# Side chains at the interface of a minibinder and a phage tail protein

The target was a phage tail protein from Oscillospiraceae.

Target sequence: MSKKGKIKLDIGTRSFYMDGVKRSGGYIQEETKAVNGILRNISGKAAEIFQFSGRIAPSDKAYAWAALSENGGKTINFTADGVLYSGYILSEIEMDFQPDRMIGSLMIKLRGAE

Starting binder: SARELLRLAWRLFEQAERRAAAAAAARGKSLRRRYRFTFEREPPPGSDDEDSARWRLHMGFDPEIQ

The predicted pose of the binder on its target:
């Protein structure tokens, strides 16, 4: 595969060129009983999740594993397209190599620690 | 340490992959290889029992002969 993904994801000393990203997170809604009814309050946010999708050559499996072994099990920062995101957990790496394809699929998930 | 556990897991997965590849080759077949690794922190950050917090590592290797 000759083209790199357009999203540069930097985790520690490792870089991944991803094809897409999905970002999710939200507000925590709380209900409080008031004298004249129910008051709804938005008082917090859910942990933010980044899900990057891309491609990976089979020869790069060890490189992706190195990112996990170097950065898993701790709170880290990461950079996507030059933007720094602080306070995240490398929560998931998934790779799928099909024998009839020269390139595999790669998914990387980062979840806000707080 | 989590790093040592991950290195051991990697060696075990490489052995499992070699065995699965050999089994596929013996049948004149090919091998699809799927890997999934997840980390979860328990309990959540900022809890009263932060000193007991630990990481849960889930590792999956799911080969399929085709």
């Amino acid at each position: 595969m000759s083209k790199k993904g357009k999203i540069k994801l930097d985790i520690g000393t490792r870089s991944f060129y991803m094809d897409g990203v999905k970002r999710s997170g939200g507000y925590i809604q709380e209900e409080t009983k008031a004298v004249n009814g129910i008051l709804r309050n938005i008082s917090g946010k859910a942990a933010e999740i980044f899900q990057f999708s891309g491609r990976i050559a089979p020869s790069d499996k060890a490189y992706a594993w190195a990112a996990l072994s170097e950065n898993g099990g701790k709170t880290i920062n990461f950079t996507a397209d030059g933007v720094l995101y602080s306070g995240y957990i490398l929560s998931e790496i998934e790779m799928d190599f099909q024998p009839d394809r020269m390139i595999g699929s790669l998914m990387i998930k980062l979840r806000g620690a707080e | 340490s989590a790093r040592e556990l991950l290195r051991l897991a990697w060696r075990l997965f490489e052995q499992a992959e070699r065995r699965a590849a050999a089994a596929a080759a013996a049948r004149g077949k090919s091998l699809r290889r799927r890997y999934r690794f997840t980390f979860e922190r328990e309990p959540p950050p900022g809890s009263d029992d932060e000193d007991s917090a630990r990481w849960r590592l889930h590792m999956g290797f799911d080969p399929e002969i085709q």

All structures and effects described here were computed, and none was measured by experiment.

## The binder's first strand and target Lys61

The mutant Arg33His/Pro45Trp was predicted to be far worse than its parent, the starting design. Binder Arg33 had paired backbones with target Phe97 and leaned on it, despite lying near the like-charged target Lys61. Pro45, in a binder loop, had touched target Glu114. The mutant could not be placed reliably, so the cause remained unclear.

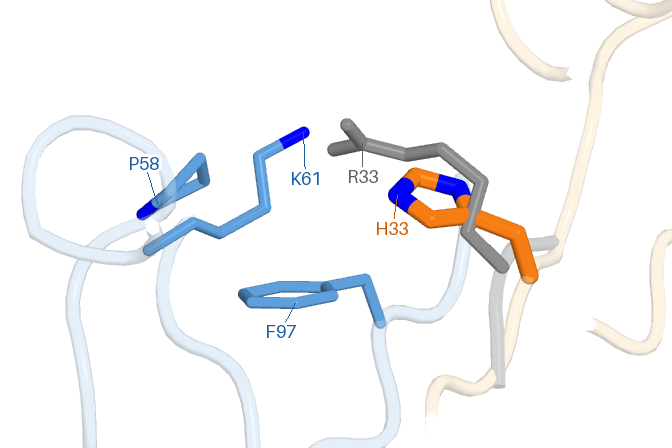
Arg33His near target Pro58, Lys61 and Phe97, with the old side chain gray, the new one orange and target residues blue. Throughout, dashed lines are the polar contacts of just the one model drawn; the description keeps to bonds found in a majority of the models.

The Leu6Ile/Tyr35Glu variant was dropped, with far poorer predicted binding and no dependable pose. Leu6, on the binder's first helix, had rested against target Trp65, Leu68 and Ser69. Strand residue Tyr35 had hydrogen-bonded to target Lys61 and covered Met95 and Phe97, a largely nonpolar patch that probably suited a carboxylate poorly.

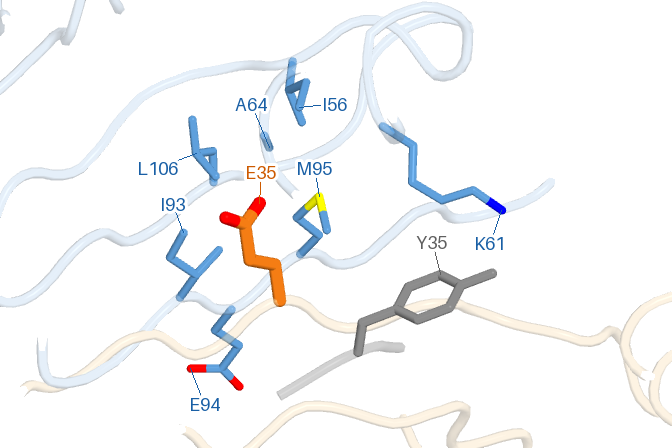
Tyr35Glu, laid onto the parent's pose, near target Lys61, Ile93 and Met95.

Leu31Tyr with Arg36Lys left a much weaker predicted binder. On the binder strand, Leu31 had only grazed target Phe97 and Pro99, while Arg36 had lain against target Glu92. These modest contacts did not explain why the mutant found no convincing placement.

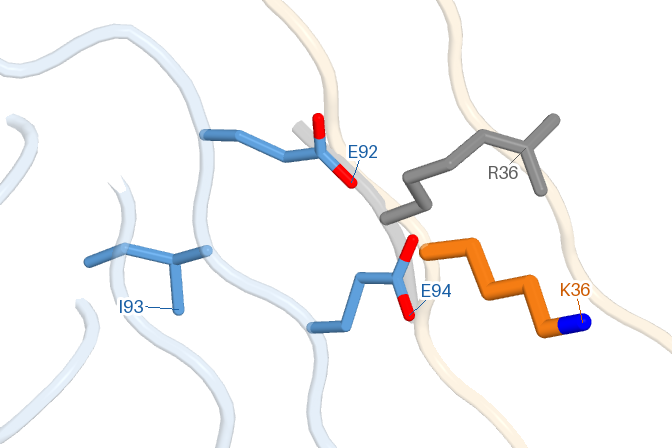
Arg36Lys beside target Glu92, Ile93 and Glu94.

Against the parent, Ala2Val/Arg33Tyr was computed to be far better, and it became the new parent. Binder Tyr33 kept the backbone pairing and packing with target Phe97, and hydrogen-bonded to target Lys61. Replacing charge repulsion with a hydrogen bond plausibly helped, although it was not tested apart from Val2, which brushed target Gly72. Binder Arg34 also gained a salt bridge to target Glu94, and binder Phe13 reached target Trp65, while binder Tyr35 gave up its bond to Lys61.

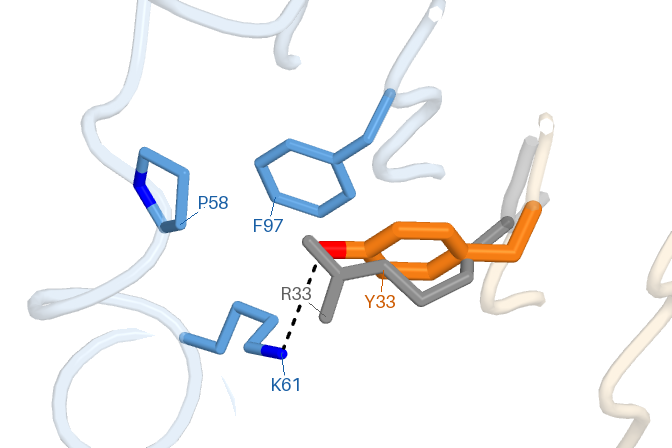
Arg33Tyr beside target Pro58, Lys61 and Phe97.

## The hydrophobic surface around target Trp65

The Ser30Met/Phe37Met variant was predicted to bind worse and was discarded. Binder Met30 still touched target Pro99, and Met37 retained the packing on target Trp65 and Leu68 and the backbone bond to Ile93. A flexible methionine may have filled this space less well than a flat ring.

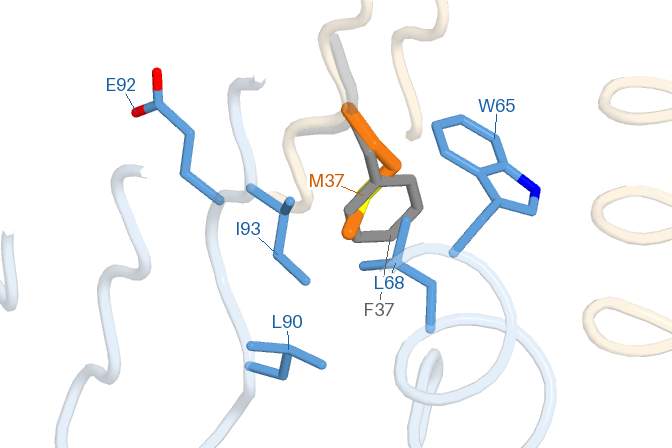
Phe37Met among target Trp65, Leu68 and Ile93.

Trp10Arg with Phe13Leu made the modelled binding much weaker. On the binder helix, Trp10 had spanned target Lys61, Ala62 and Trp65, whereas Arg10 reached only Trp65. Binder Leu13 kept its predecessor's contact with Trp65. Losing aromatic surface and adding positive charge near Lys61 were both plausible costs.

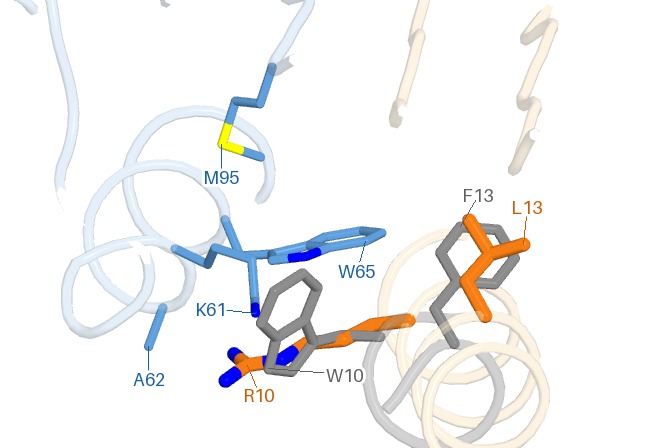
Trp10Arg and Phe13Leu facing target Lys61, Ala62 and Trp65.

The mutant Arg32Tyr/Phe37Ile came out far worse than the parent in prediction. Binder position 32 exchanged a salt bridge with target Asp96 for a hydrogen bond. Binder Ile37 still met target Trp65 and Leu68, but its smaller, branched side chain may have fitted them less closely.

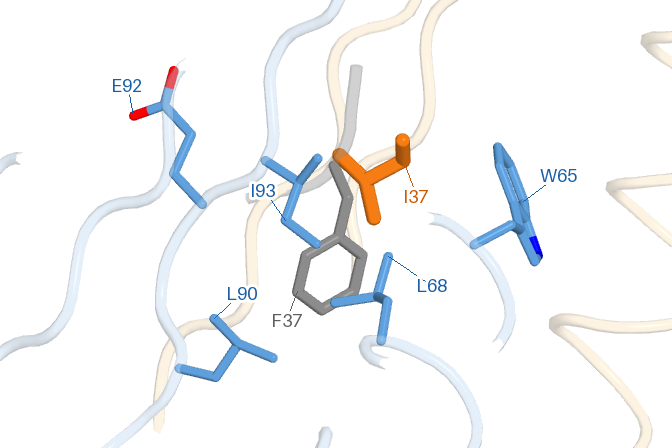
Phe37Ile among target Trp65, Leu68 and Ile93.

The Phe37Ile/Phe39Leu variant was set aside, as it was expected to bind far worse. Both binder positions kept their backbone bonds, to target Ile93 and Ser91 respectively, while side chain 39 shifted from target Gly73 and Ile89 to Gly72. Intact strand pairing was apparently not enough.

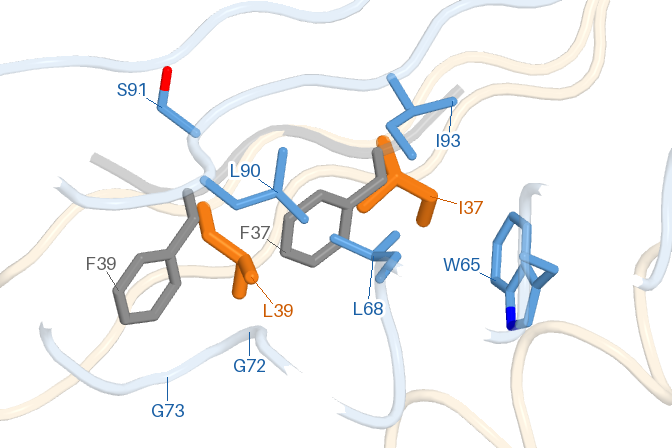
Phe37Ile and Phe39Leu near target Trp65, Leu68, Gly72 and Ser91.

## The binder helix and loop

Val2Pro with Pro44Ala gave a weaker predicted binder. Binder position 2 lost its faint touch on target Gly72, and loop position 44 had no lasting target contact before or after. The contacts explained little, though proline restricts the backbone and either substitution could have altered the binder's shape.

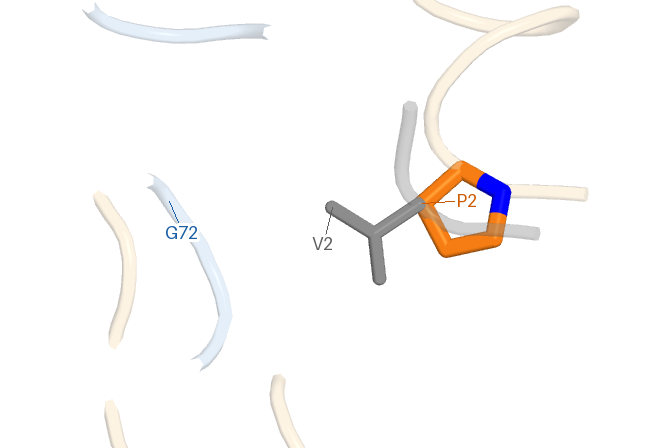
Val2Pro near target Gly72.

Relative to the parent, Phe13Tyr/Pro45Lys was computed to be far worse. Either ring at binder position 13 lay against target Trp65, and neither residue at loop position 45 engaged the target steadily. Binder Phe39 moved from target Ile89 toward Gly72, but nothing clearly accounted for so large a loss.

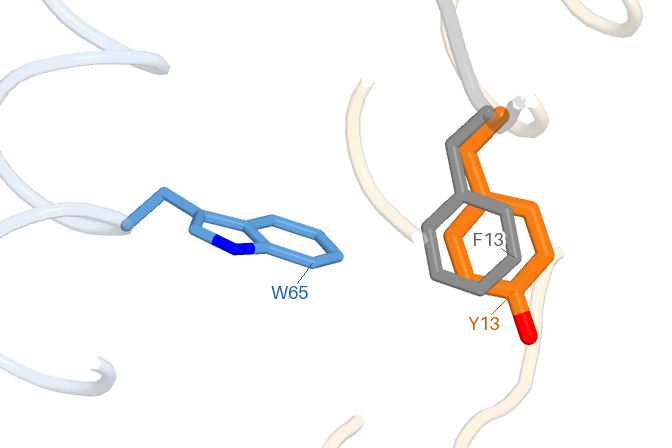
Phe13Tyr beside target Trp65.

## The acidic target strand and Ser91

The Arg34Asp/Arg36Asn variant was dropped for far poorer predicted binding. Binder Arg34 had formed salt bridges with target Glu94 and Asp96, and Asp34 put a negative charge beside both, probably turning attraction into repulsion. The shorter Asn36 only skimmed Glu94, on which binder Arg36 had rested.

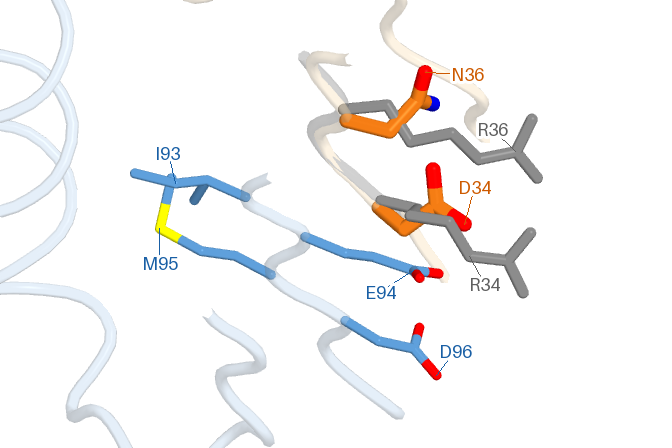
Arg34Asp and Arg36Asn opposite target Glu94 and Asp96.

Thr38Arg with Phe39Ala produced a stronger predicted binder, which became the parent. Binder Arg38 lay against target Glu92 as threonine had, adding a complementary charge, though no salt bridge appeared. Binder Ala39 gave up the packing on target Gly73 and Ile89 but kept the backbone bond to Ser91. Binder Phe37 now also touched Ser91, and binder Arg41 hydrogen-bonded to the backbone of target Ala113. The strand may have settled more favorably, but neither substitution could be credited alone.

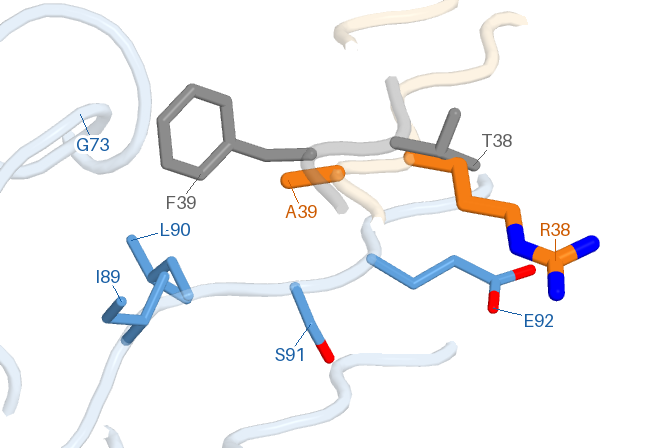
Thr38Arg and Phe39Ala near target Gly73, Ile89, Ser91 and Glu92.

The mutant Ala39Leu/Asp49Glu was predicted to be worse than this new parent. Binder Leu39 added packing against target Ser91, yet binder Arg41 lost its bond to target Ala113. Loop position 49 made no steady target contact in either form. Added bulk at 39 may have cost more than it supplied.

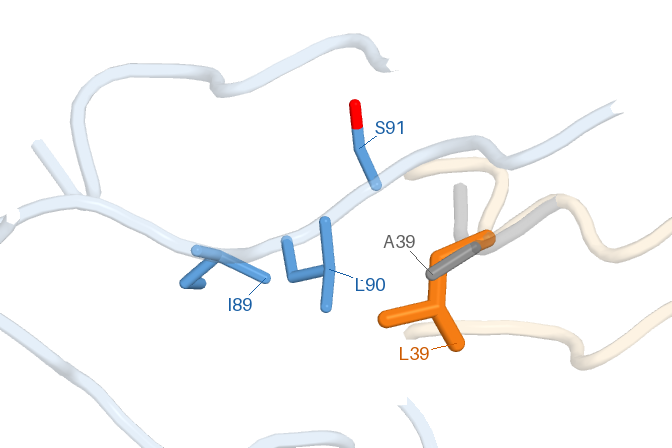
Ala39Leu beside target Ile89, Leu90 and Ser91.

## Across the target helix and strand

The Trp10Arg/Tyr35Glu variant was rejected, with far worse modelled binding and no trustworthy pose. Binder Trp10 had covered target Lys61, Ala62 and Trp65, and binder Tyr35 had covered target Lys61 and Met95. Charged side chains were probably poor replacements for these broad rings.

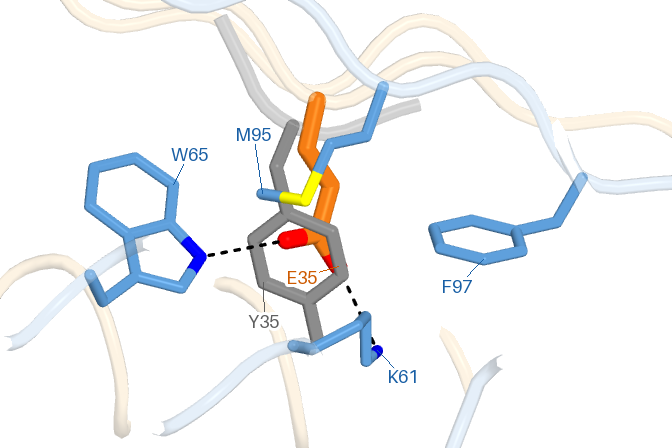
Tyr35Glu near target Lys61, Trp65, Met95 and Phe97.

Trp10Arg with Phe37Ile left the binder much weaker in prediction. Binder position 10 lost contact with target Lys61, and position 37 with target Ser91. Binder Leu6 also lost its backbone hydrogen bond to target Trp65 and its contact with Ser69, suggesting that the helix had shifted.

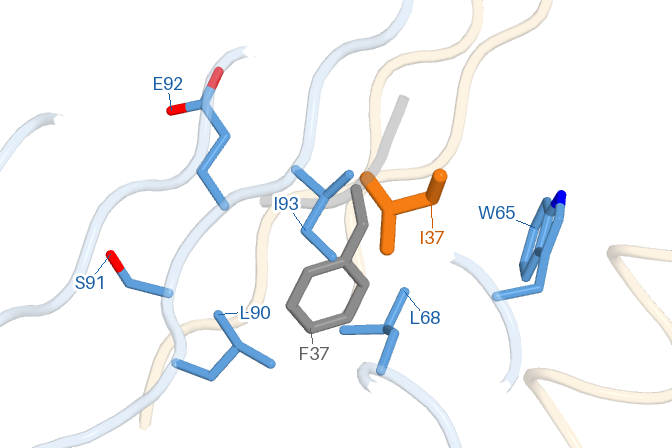
Phe37Ile among target Trp65, Leu68 and Ser91.

Compared with the parent, Arg32Tyr/Ala39Leu was computed to be far worse. Binder Tyr32 touched target Asp96, Phe97 and Gln98, but offered Asp96 a hydrogen bond in place of a salt bridge. Binder Leu39 again met target Ser91, and binder Arg41 again released target Ala113. The loss exceeded that of Ala39Leu/Asp49Glu, hinting that the charge at 32 mattered.

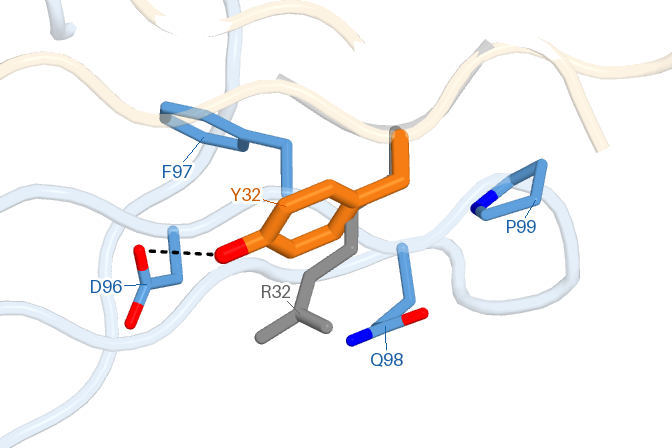
Arg32Tyr beside target Asp96, Phe97 and Gln98.

The Phe37Ile/Ala39Leu variant was expected to bind far worse and was not kept. Binder Ile37 no longer reached target Ser91, while Leu39 touched target Gly72. Ile37 had now accompanied a large loss with every partner tried, which pointed to a preference for the ring.

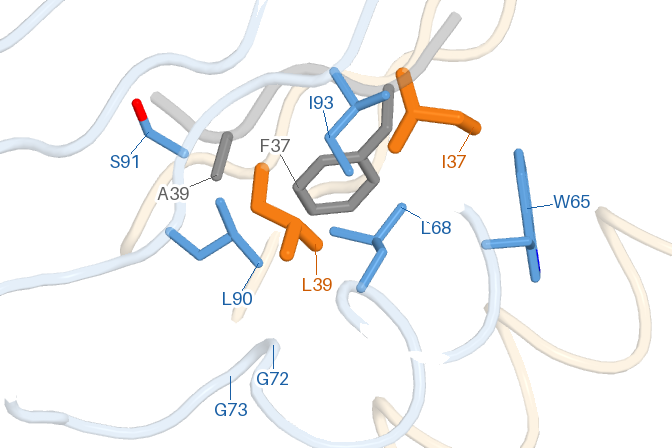
Phe37Ile and Ala39Leu near target Trp65, Leu68, Gly72 and Ser91.

Leu6Lys with Arg41Trp yielded a far weaker predicted binder that could not be positioned with confidence. Lysine put a charge where binder Leu6 had nestled against target Leu68 and Ser69, and tryptophan replaced the arginine that had bonded to target Ala113. Either could have been responsible.

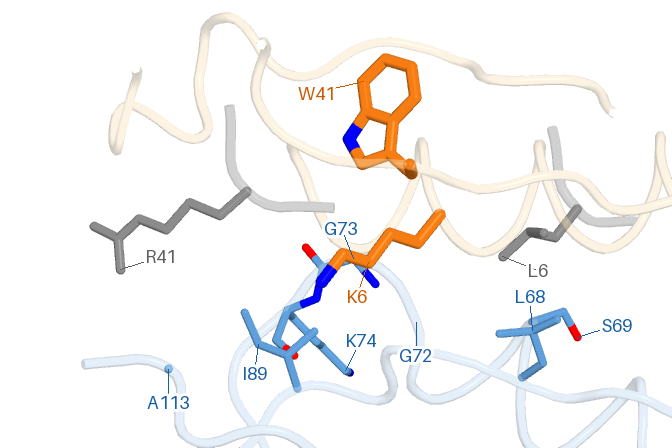
Leu6Lys and Arg41Trp, laid onto the parent's pose, near target Leu68, Ser69, Ile89 and Ala113.

## The whole interface

The best design carried Ala2Val, Arg33Tyr, Thr38Arg and Phe39Ala. Its interface was modelled with confidence, and it was predicted to bind far better than the starting design.

Final binder: SVRELLRLAWRLFEQAERRAAAAAAARGKSLRYRYRFRAEREPPPGSDDEDSARWRLHMGFDPEIQ

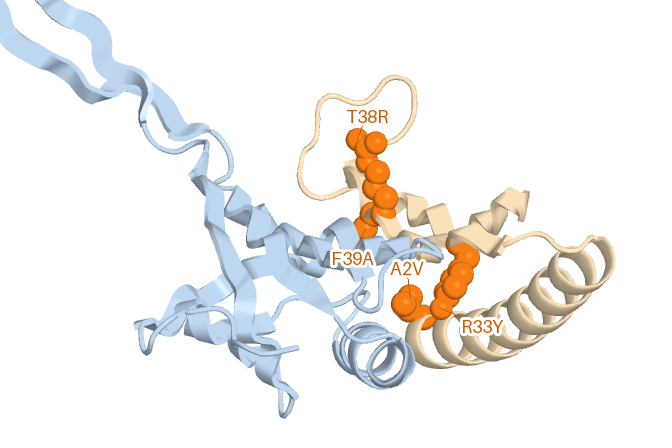
The final complex, with the target pale blue, the binder pale orange and the substituted side chains as orange spheres.

The predictions favored a binder strand whose backbone paired with target Phe97, Met95, Ile93 and Ser91 through positions 33, 35, 37 and 39. They favored Tyr33 for a hydrogen bond to target Lys61, aromatic rings at 35 and 37, and a small Ala39 together with Arg38. The intervening arginines at 32, 34, 36 and 38 matched the target's acidic row of Asp96, Glu94 and Glu92. On the binder helix, nonpolar Leu6, Trp10 and Phe13 covered the surface around target Trp65, while Glu17 formed a salt bridge with target Lys61.

Because substitutions came in pairs, preferences at single positions remained inferences. The predictions disfavored mutants that put charge at binder positions 6, 10 or 35, removed the ring at 37, enlarged Ala39 to leucine, or gave up the salt bridges at 32 and 34.